The starting design is a nanobody of 122 residues, set against an HTH cro/C1-type domain-containing protein from Alphaproteobacteria.

Target sequence: MADLPDDWDDAPEFDATNSADPDAAGMLKVSRAVLGLTQQRLADLMDIPLATLRNWEQRRTVPDDAARTLITLLFRHPREVAAMLETDRAA

Starting design: QVQLVETGGGLVQAGGSLRLSCAASGNILSTYIMGWYRQAPGKQRELVAAILTGGKTVYADSVQGRFTISRDNAKNAVYLQMNSLTPEDTAVYFCNAFRPSGSIYSSGKDYWGQGTQVTVSS

The predicted pose of the binder on its target:
Amino acid sequence: MADLPDDWDDAPEFDATNSADPDAAGMLKVSRAVLGLTQQRLADLMDIPLATLRNWEQRRTVPDDAARTLITLLFRHPREVAAMLETDRAA
Amino acid sequence: QVQLVETGGGLVQAGGSLRLSCAASGNILSTYIMGWYRQAPGKQRELVAAILTGGKTVYADSVQGRFTISRDNAKNAVYLQMNSLTPEDTAVYFCNAFRPSGSIYSSGKDYWGQGTQVTVSS
């Protein structure tokens, strides 16, 4: 029986050991600048209240793990993730 | 291969100013987002300022109006002018070059300097 390579089912990973990532506020601010979006437009894209986005960027609150994962994806792949989110919303 | 070297850190009294410099070994300013980040002991590394390839700047709220990021393409260098310093600005400051990836199977590309200590005494 042939075994599959150790990494054949390896999807892109988002793990906590990527310690080079900035805090969520920084990732959001840079992502908005790259995409040319206002806070309102990014909040709409992410389907969250504007107040929530503002609180994260002001470091008044900290996103939960799922939200931080989405924010990290957006930071690493801003155009691609924004396009995916827009496609889902248009359906 | 790209190397980033920070200079200009040191000890300064509250209310003072410092100018940090980041020299890059490769011609990367046209294709990378350049930035300054800082990390105090026990805290996450946080964005201070970034300058996009087109010149648009981004600042953390805590430094807006006091700090200015700039670049000099001829010297292949990025600067952070820090004014009105407070003890809460004490940290190791890192220069960063970051380029997001167009592929979801790649994390993008980034380079970090070794950091320069800034200490603001009261």

Numbering runs sequentially along each chain, with no antibody scheme. Structures and outcomes are computed rather than measured, each effect coming from a comparison of predicted interfaces.

The nanobody's framework lies against the target's P22, D23, G26 and V30, and its E46 and D61 form salt bridges with the target's R59 and K29. CDR2 rests on the target helix bearing K29, A33 and V34, while CDR3 covers the target's F75 to P78. Each mutant alters the nanobody and is compared with the template, the best design so far.

## Mutant 1: T53S, F98L

With T53S in CDR2 and F98L in CDR3, predicted affinity falls sharply. The template's T53 has no steady contact, whereas its F98 lies against the target's F75 and R76. Leucine offers less surface there, but the mutant has no reliable pose and neither mutation can be singled out.

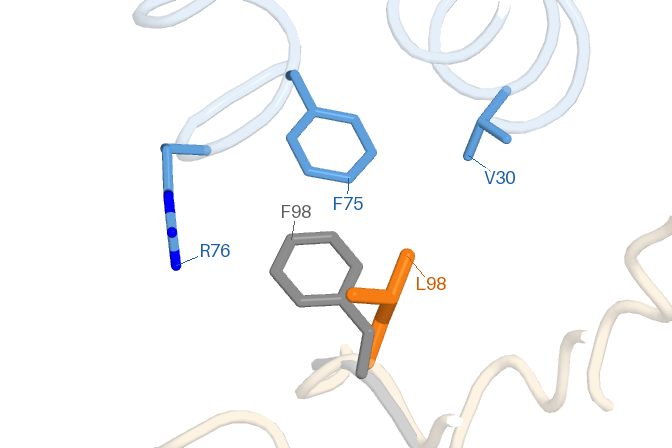
F98L overlaid on the template's pose near the target's V30, F75 and R76, with the old side chain gray, the new one orange and target residues blue. Here and below, any dashes link polar atoms that lie close in one sampled model; the text goes by what most predictions agree on, which may be fewer bonds.

## Mutant 2: P100F, S101G

The CDR3 pair P100F and S101G weakens the modelled interaction. Phenylalanine keeps proline's contact with the target's P78 and adds V34. However, the pose moves, and the binder's positions 101, 106 and 107 lose their hydrogen bonds to the target's R76 and H77. Both mutations free the backbone, which may loosen the loop.

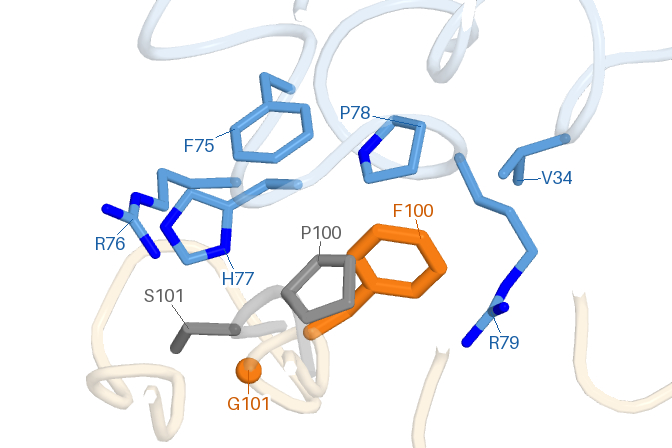
P100F and S101G with the target's V34 and F75 to R79.

## Mutant 3: I33Y, I104W

Combining I33Y in CDR1 with I104W in CDR3 scores below the template. Both isoleucines only graze the target. In a shifted pose, tyrosine meets the target's V34 and tryptophan spreads over its H77, E80, V81 and M84. This added contact does not explain the decline.

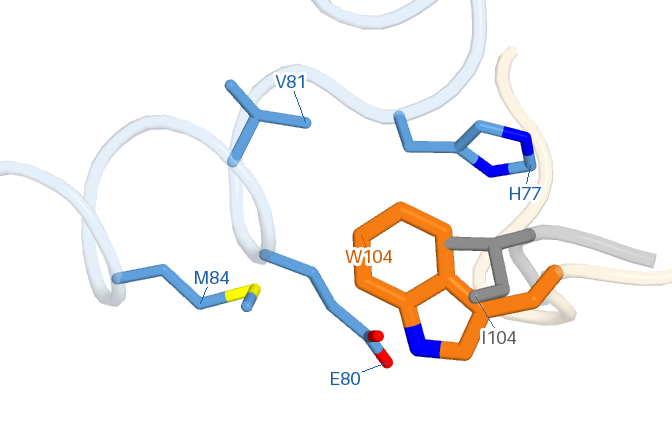
I104W with the target's H77, E80, V81 and M84.

## Mutant 4: F98E, I104W

F98E and I104W, both in CDR3, are predicted to be severely damaging. No dependable pose emerges. Since the tryptophan still allowed one in mutant 3, suspicion falls on glutamate, which puts a charge where a ring lay against the target's F75 and R76.

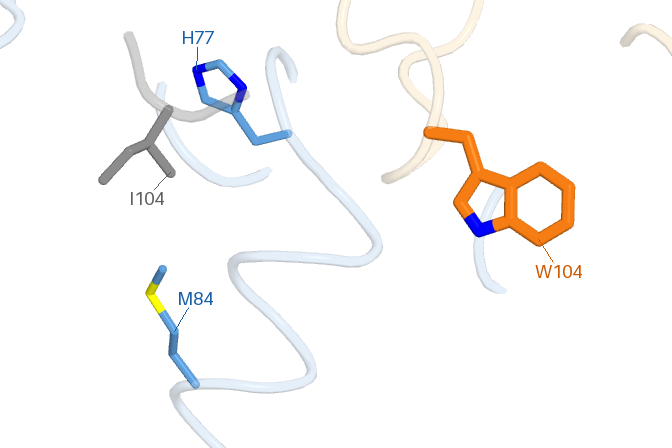
I104W overlaid on the template's pose near the target's H77 and M84.

## Mutant 5: P100M, Y105V

Predicted affinity drops with P100M and Y105V in CDR3. Methionine extends proline's reach from the target's P78 to V34 and R76, while position 105 has no steady contact before or after. The binder's L47 leaves the target's V30 and its S107 stops bonding to the target's R76, losses that may outweigh the gain.

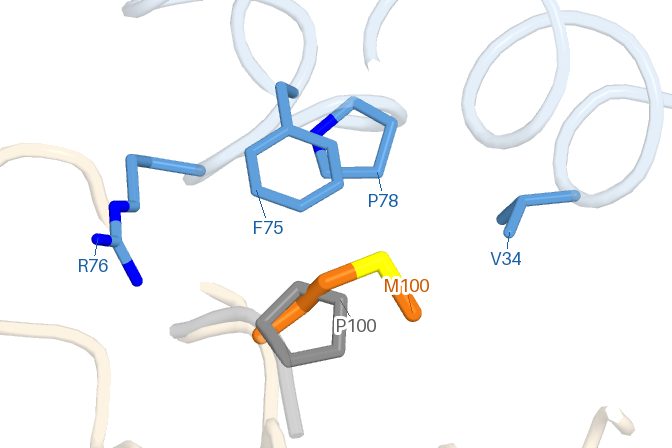
P100M with the target's V34, F75, R76 and P78.

## Mutant 6: P100M, D110E

Pairing P100M with another CDR3 mutation, D110E, also gives a weaker modelled interaction. Methionine again adds the target's V34. Position 110, formerly just brushing the target's R76, makes a backbone hydrogen bond with its P12 in a displaced pose. The binder's S106 and S107 lose their hydrogen bonds, suggesting a disturbed loop.

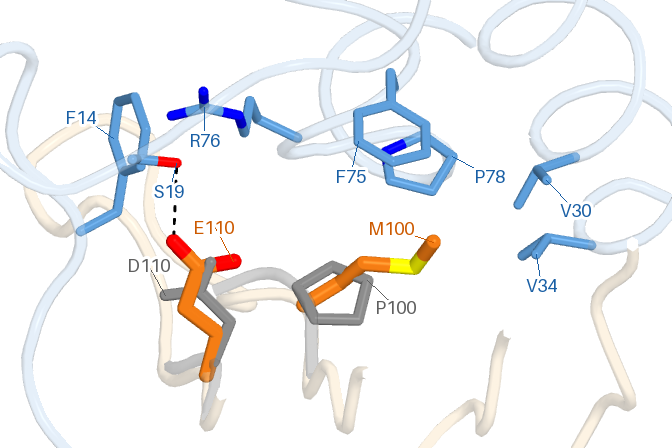
P100M and D110E with target residues including V34, F75, R76 and P78.

## Mutant 7: P100L, S101L

Two CDR3 leucines, P100L and S101L, make binding less likely, by the model. The first touches the target's V34 as well as P78. The second rests on its H77 but lacks serine's hydrogen bonds to R76 and H77. The pose shifts and the binder's S106 and S107 bonds go too, so nonpolar contact seems poor compensation here.

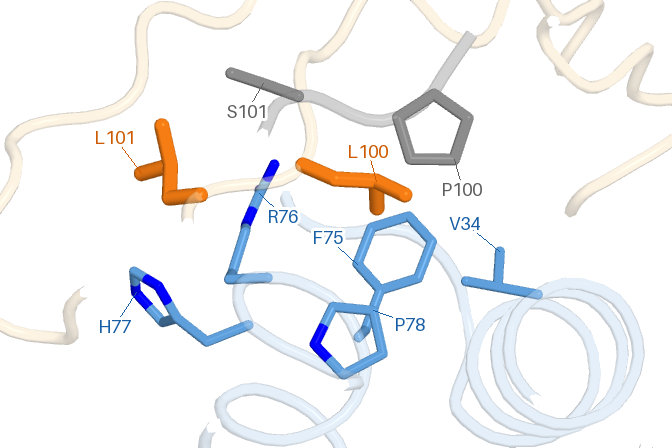
P100L and S101L with the target's V34 and F75 to P78.

## Mutant 8: A50R, K56S

A50R and K56S in CDR2 score far below the template. The alanine sits just off the target's V30, and the lysine leans on its A33. With no trustworthy pose, one can only infer that arginine crowds a nonpolar spot, that serine gives up useful contact, or both.

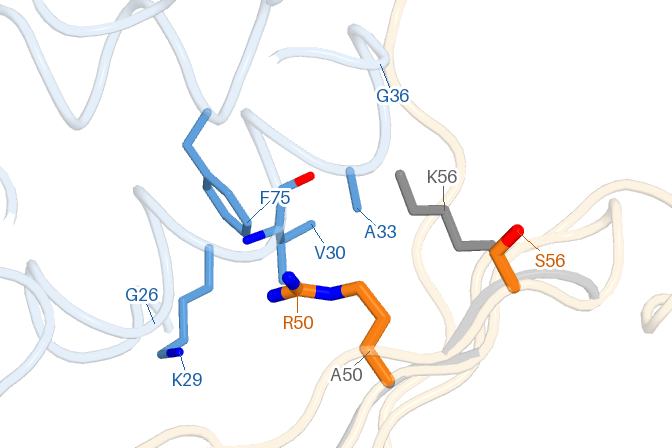
A50R and K56S overlaid on the template's pose near the target's G26, K29, V30 and A33.

## Mutant 9: F98L, R99D

Predicted affinity rises with F98L and R99D in CDR3. Leucine keeps phenylalanine's contacts with the target's F75 and R76. The old arginine had no steady partner, and aspartate now skims the target's R76, so the charge reversal plausibly suits this basic patch, though its effect is not isolated.

The pose adjusts: the binder's I33, Y59 and P100 gain contacts with the target's V34, K29 and R79 respectively, while its S101 lets go of the target's R76 and H77. This mutant becomes the template.

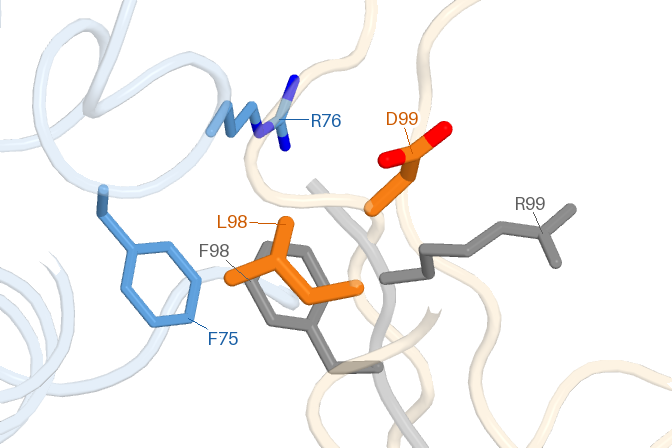
F98L and R99D with the target's F75 and R76.

## Mutant 10: G102S, D110R

G102S and D110R in CDR3 leave predicted affinity about level. Serine keeps glycine's backbone bond to the target's H77 and adds hydrogen bonds to R76 and H77. Arginine forfeits the salt bridge that the template's D110 makes with the target's R76. The effects may cancel, and the template stays.

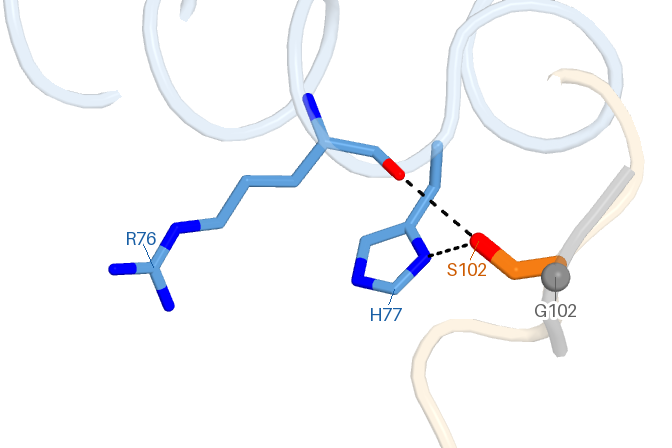
G102S with the target's R76 and H77.

## Mutant 11: I33V, K109A

I33V in CDR1 and K109A in CDR3 strengthen the modelled interaction. Valine only brushes the target's V30 and V34, where isoleucine pressed on V34. Alanine, replacing a lysine with no steady contact, edges up to the target's R76 and H77, and the binder's S103 gains a backbone bond to that histidine. Removing positive charge may help again. Both mutations carry forward.

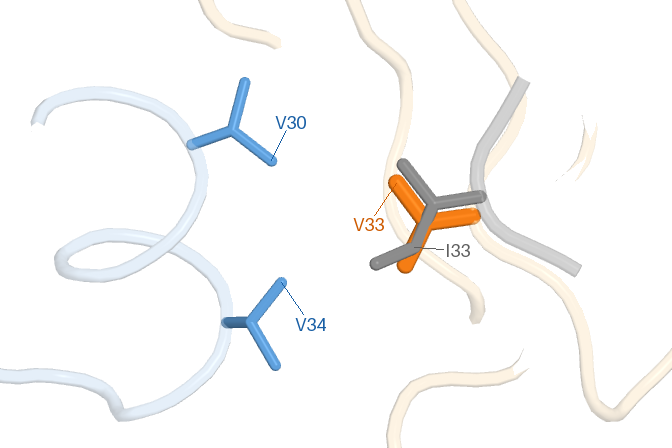
I33V with the target's V30 and V34.

## Mutant 12: T53S, D110L

T53S in CDR2 with D110L in CDR3 is predicted to be advantageous. Position 53 still has no steady contact. Leucine exchanges the salt bridge to the target's R76 for slight contact with F75 and R76, and the binder's L98 slips off the target's F75. These contacts do not account for the gain.

Both mutations join the template, which now includes the pair that fared so poorly in mutant 1. Their effect evidently depends on the surrounding sequence.

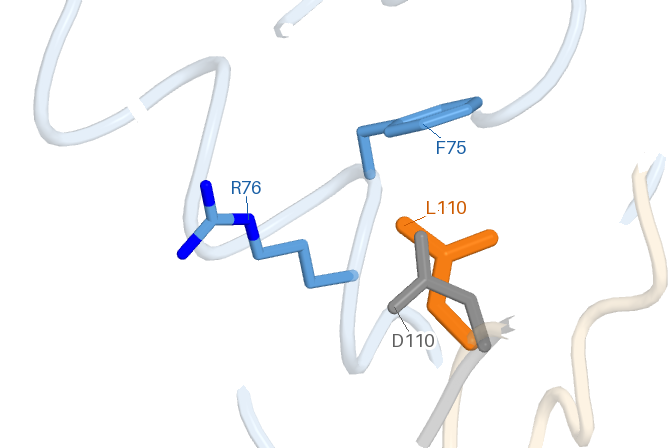
D110L with the target's F75 and R76.

## Mutant 13: V58R, L98I

V58R in CDR2 and L98I in CDR3 make binding much less likely, by the model. The valine lay against the target's K29 and the leucine against its R76, and the mutant finds no settled pose. Arginine may repel that lysine, or isoleucine's branch beside the backbone may fit badly.

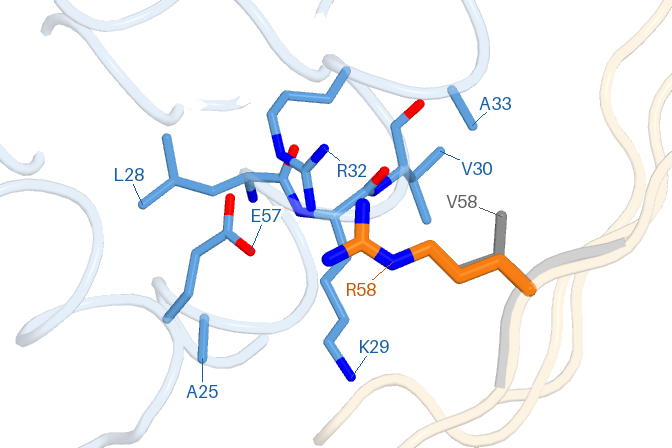
V58R overlaid on the template's pose near the target's K29, V30, R32 and A33.

## Mutant 14: G102S, S106T

The CDR3 mutations G102S and S106T are predicted to be tolerated, without clear gain. Serine again adds hydrogen bonds to the target's R76 and H77, while threonine, like the serine it replaces, hardly reaches H77. The extra bonds may merely repay the cost of displacing water. The template is kept.

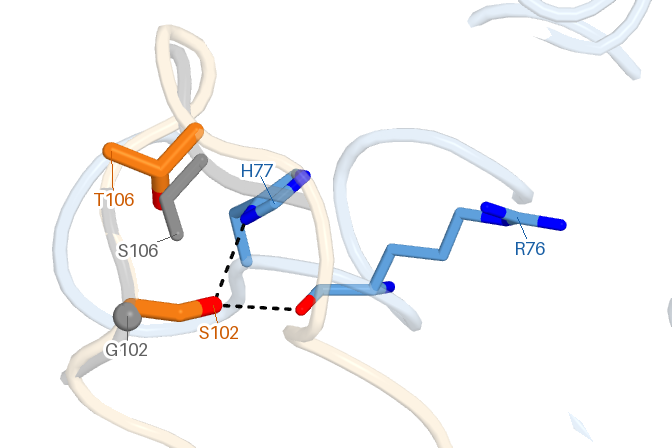
G102S and S106T with the target's R76 and H77.

## Mutant 15: L98P, S106H

Predicted affinity falls steeply with L98P and S106H in CDR3. Proline loses leucine's contact with the target's R76, and histidine loses serine's faint touch on its H77. As the pose shifts, the binder's P100 releases the target's R79. Proline may distort the base of the loop.

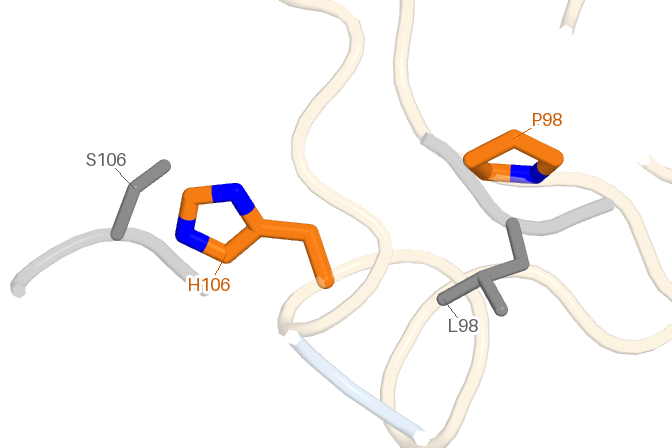
L98P and S106H, with no target residue close enough to draw.

## Mutant 16: P100L, G102L

P100L with G102L, both in CDR3, scores below the template. Position 102 retains its backbone bond to the target's H77. Position 100 trades its packing and backbone bond with the target's R79 for contact with V34 and P78, and the binder's S103 bond disappears. Proline may be what holds this stretch in register.

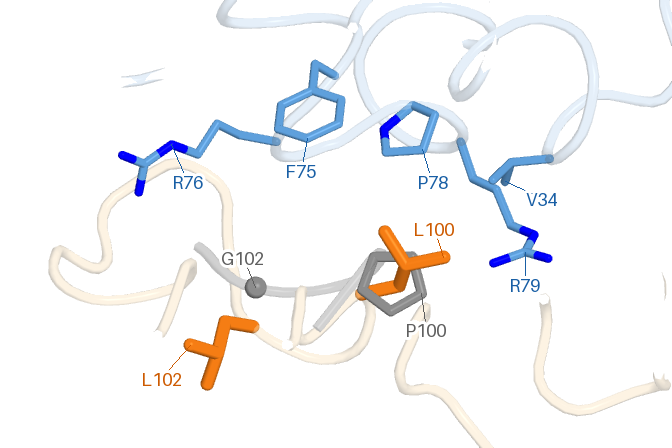
P100L and G102L with the target's V34, F75, R76, P78 and R79.

## Mutant 17: I104P, S106V

The modelled interaction is essentially unchanged by I104P and S106V in CDR3. Proline still meets the target's H77 and E80, but lacks isoleucine's M84 contact and backbone bond to E80. Valine loses serine's marginal contact with the target's H77. These losses seem to cost little, and the template stands.

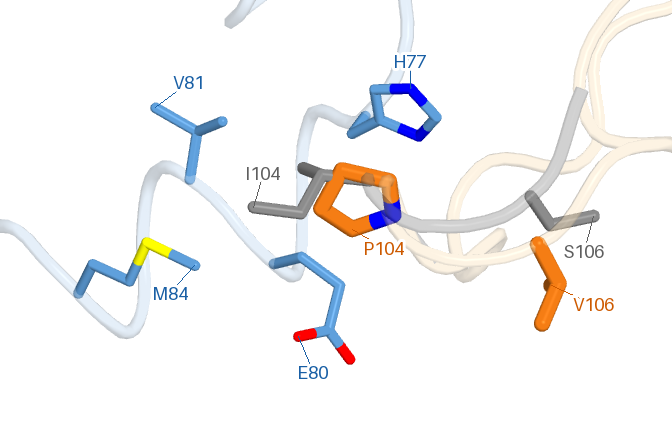
I104P and S106V with the target's H77, E80, V81 and M84.

## What the target wants

The best design is mutant 12, which carries I33V, T53S, F98L, R99D, K109A and D110L and scores far above the start, with a confidently predicted interface.

Final design: QVQLVETGGGLVQAGGSLRLSCAASGNILSTYVMGWYRQAPGKQRELVAAILSGGKTVYADSVQGRFTISRDNAKNAVYLQMNSLTPEDTAVYFCNALDPSGSIYSSGALYWGQGTQVTVSS

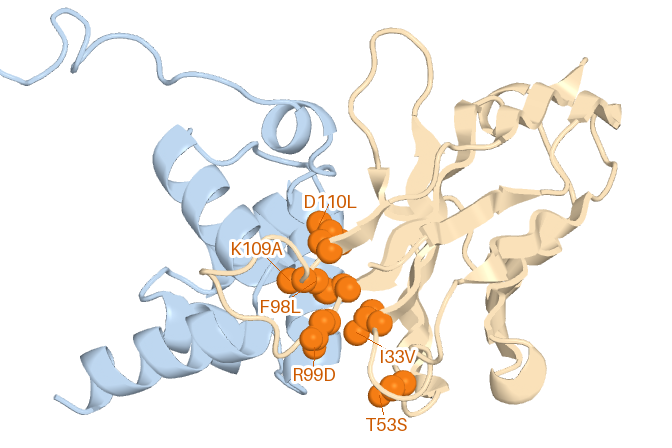
The final complex, with the target pale blue, the binder pale orange and side chains differing from the start as orange spheres.

The predictions favor a binder that holds two patches. On the first, the binder's Y37, L47, L52, V58 and W112 supply aromatic or aliphatic packing against the target's P22, G26, K29, V30 and A33. The binder's R45 and L47 hydrogen-bond to the target's D23, and its Y59 and acidic D61 hold the target's K29.

On the second, CDR3 places L98 on the target's R76, P100 on R79, and I104 on H77, E80 and M84, while the binder's G102 and S103 bond to the target's H77 through backbone. The favored loop sheds positive charge at 99 and 109, keeps proline at 100 and has leucine at 98 and 110. Its positions 102, 104 and 106 accept some variation.

The predictions argue against larger hydrophobic residues at binder position 100, against glutamate, isoleucine or proline at 98, and against arginine at 50 or 58. Because every mutation came paired with another, these preferences remain inferences.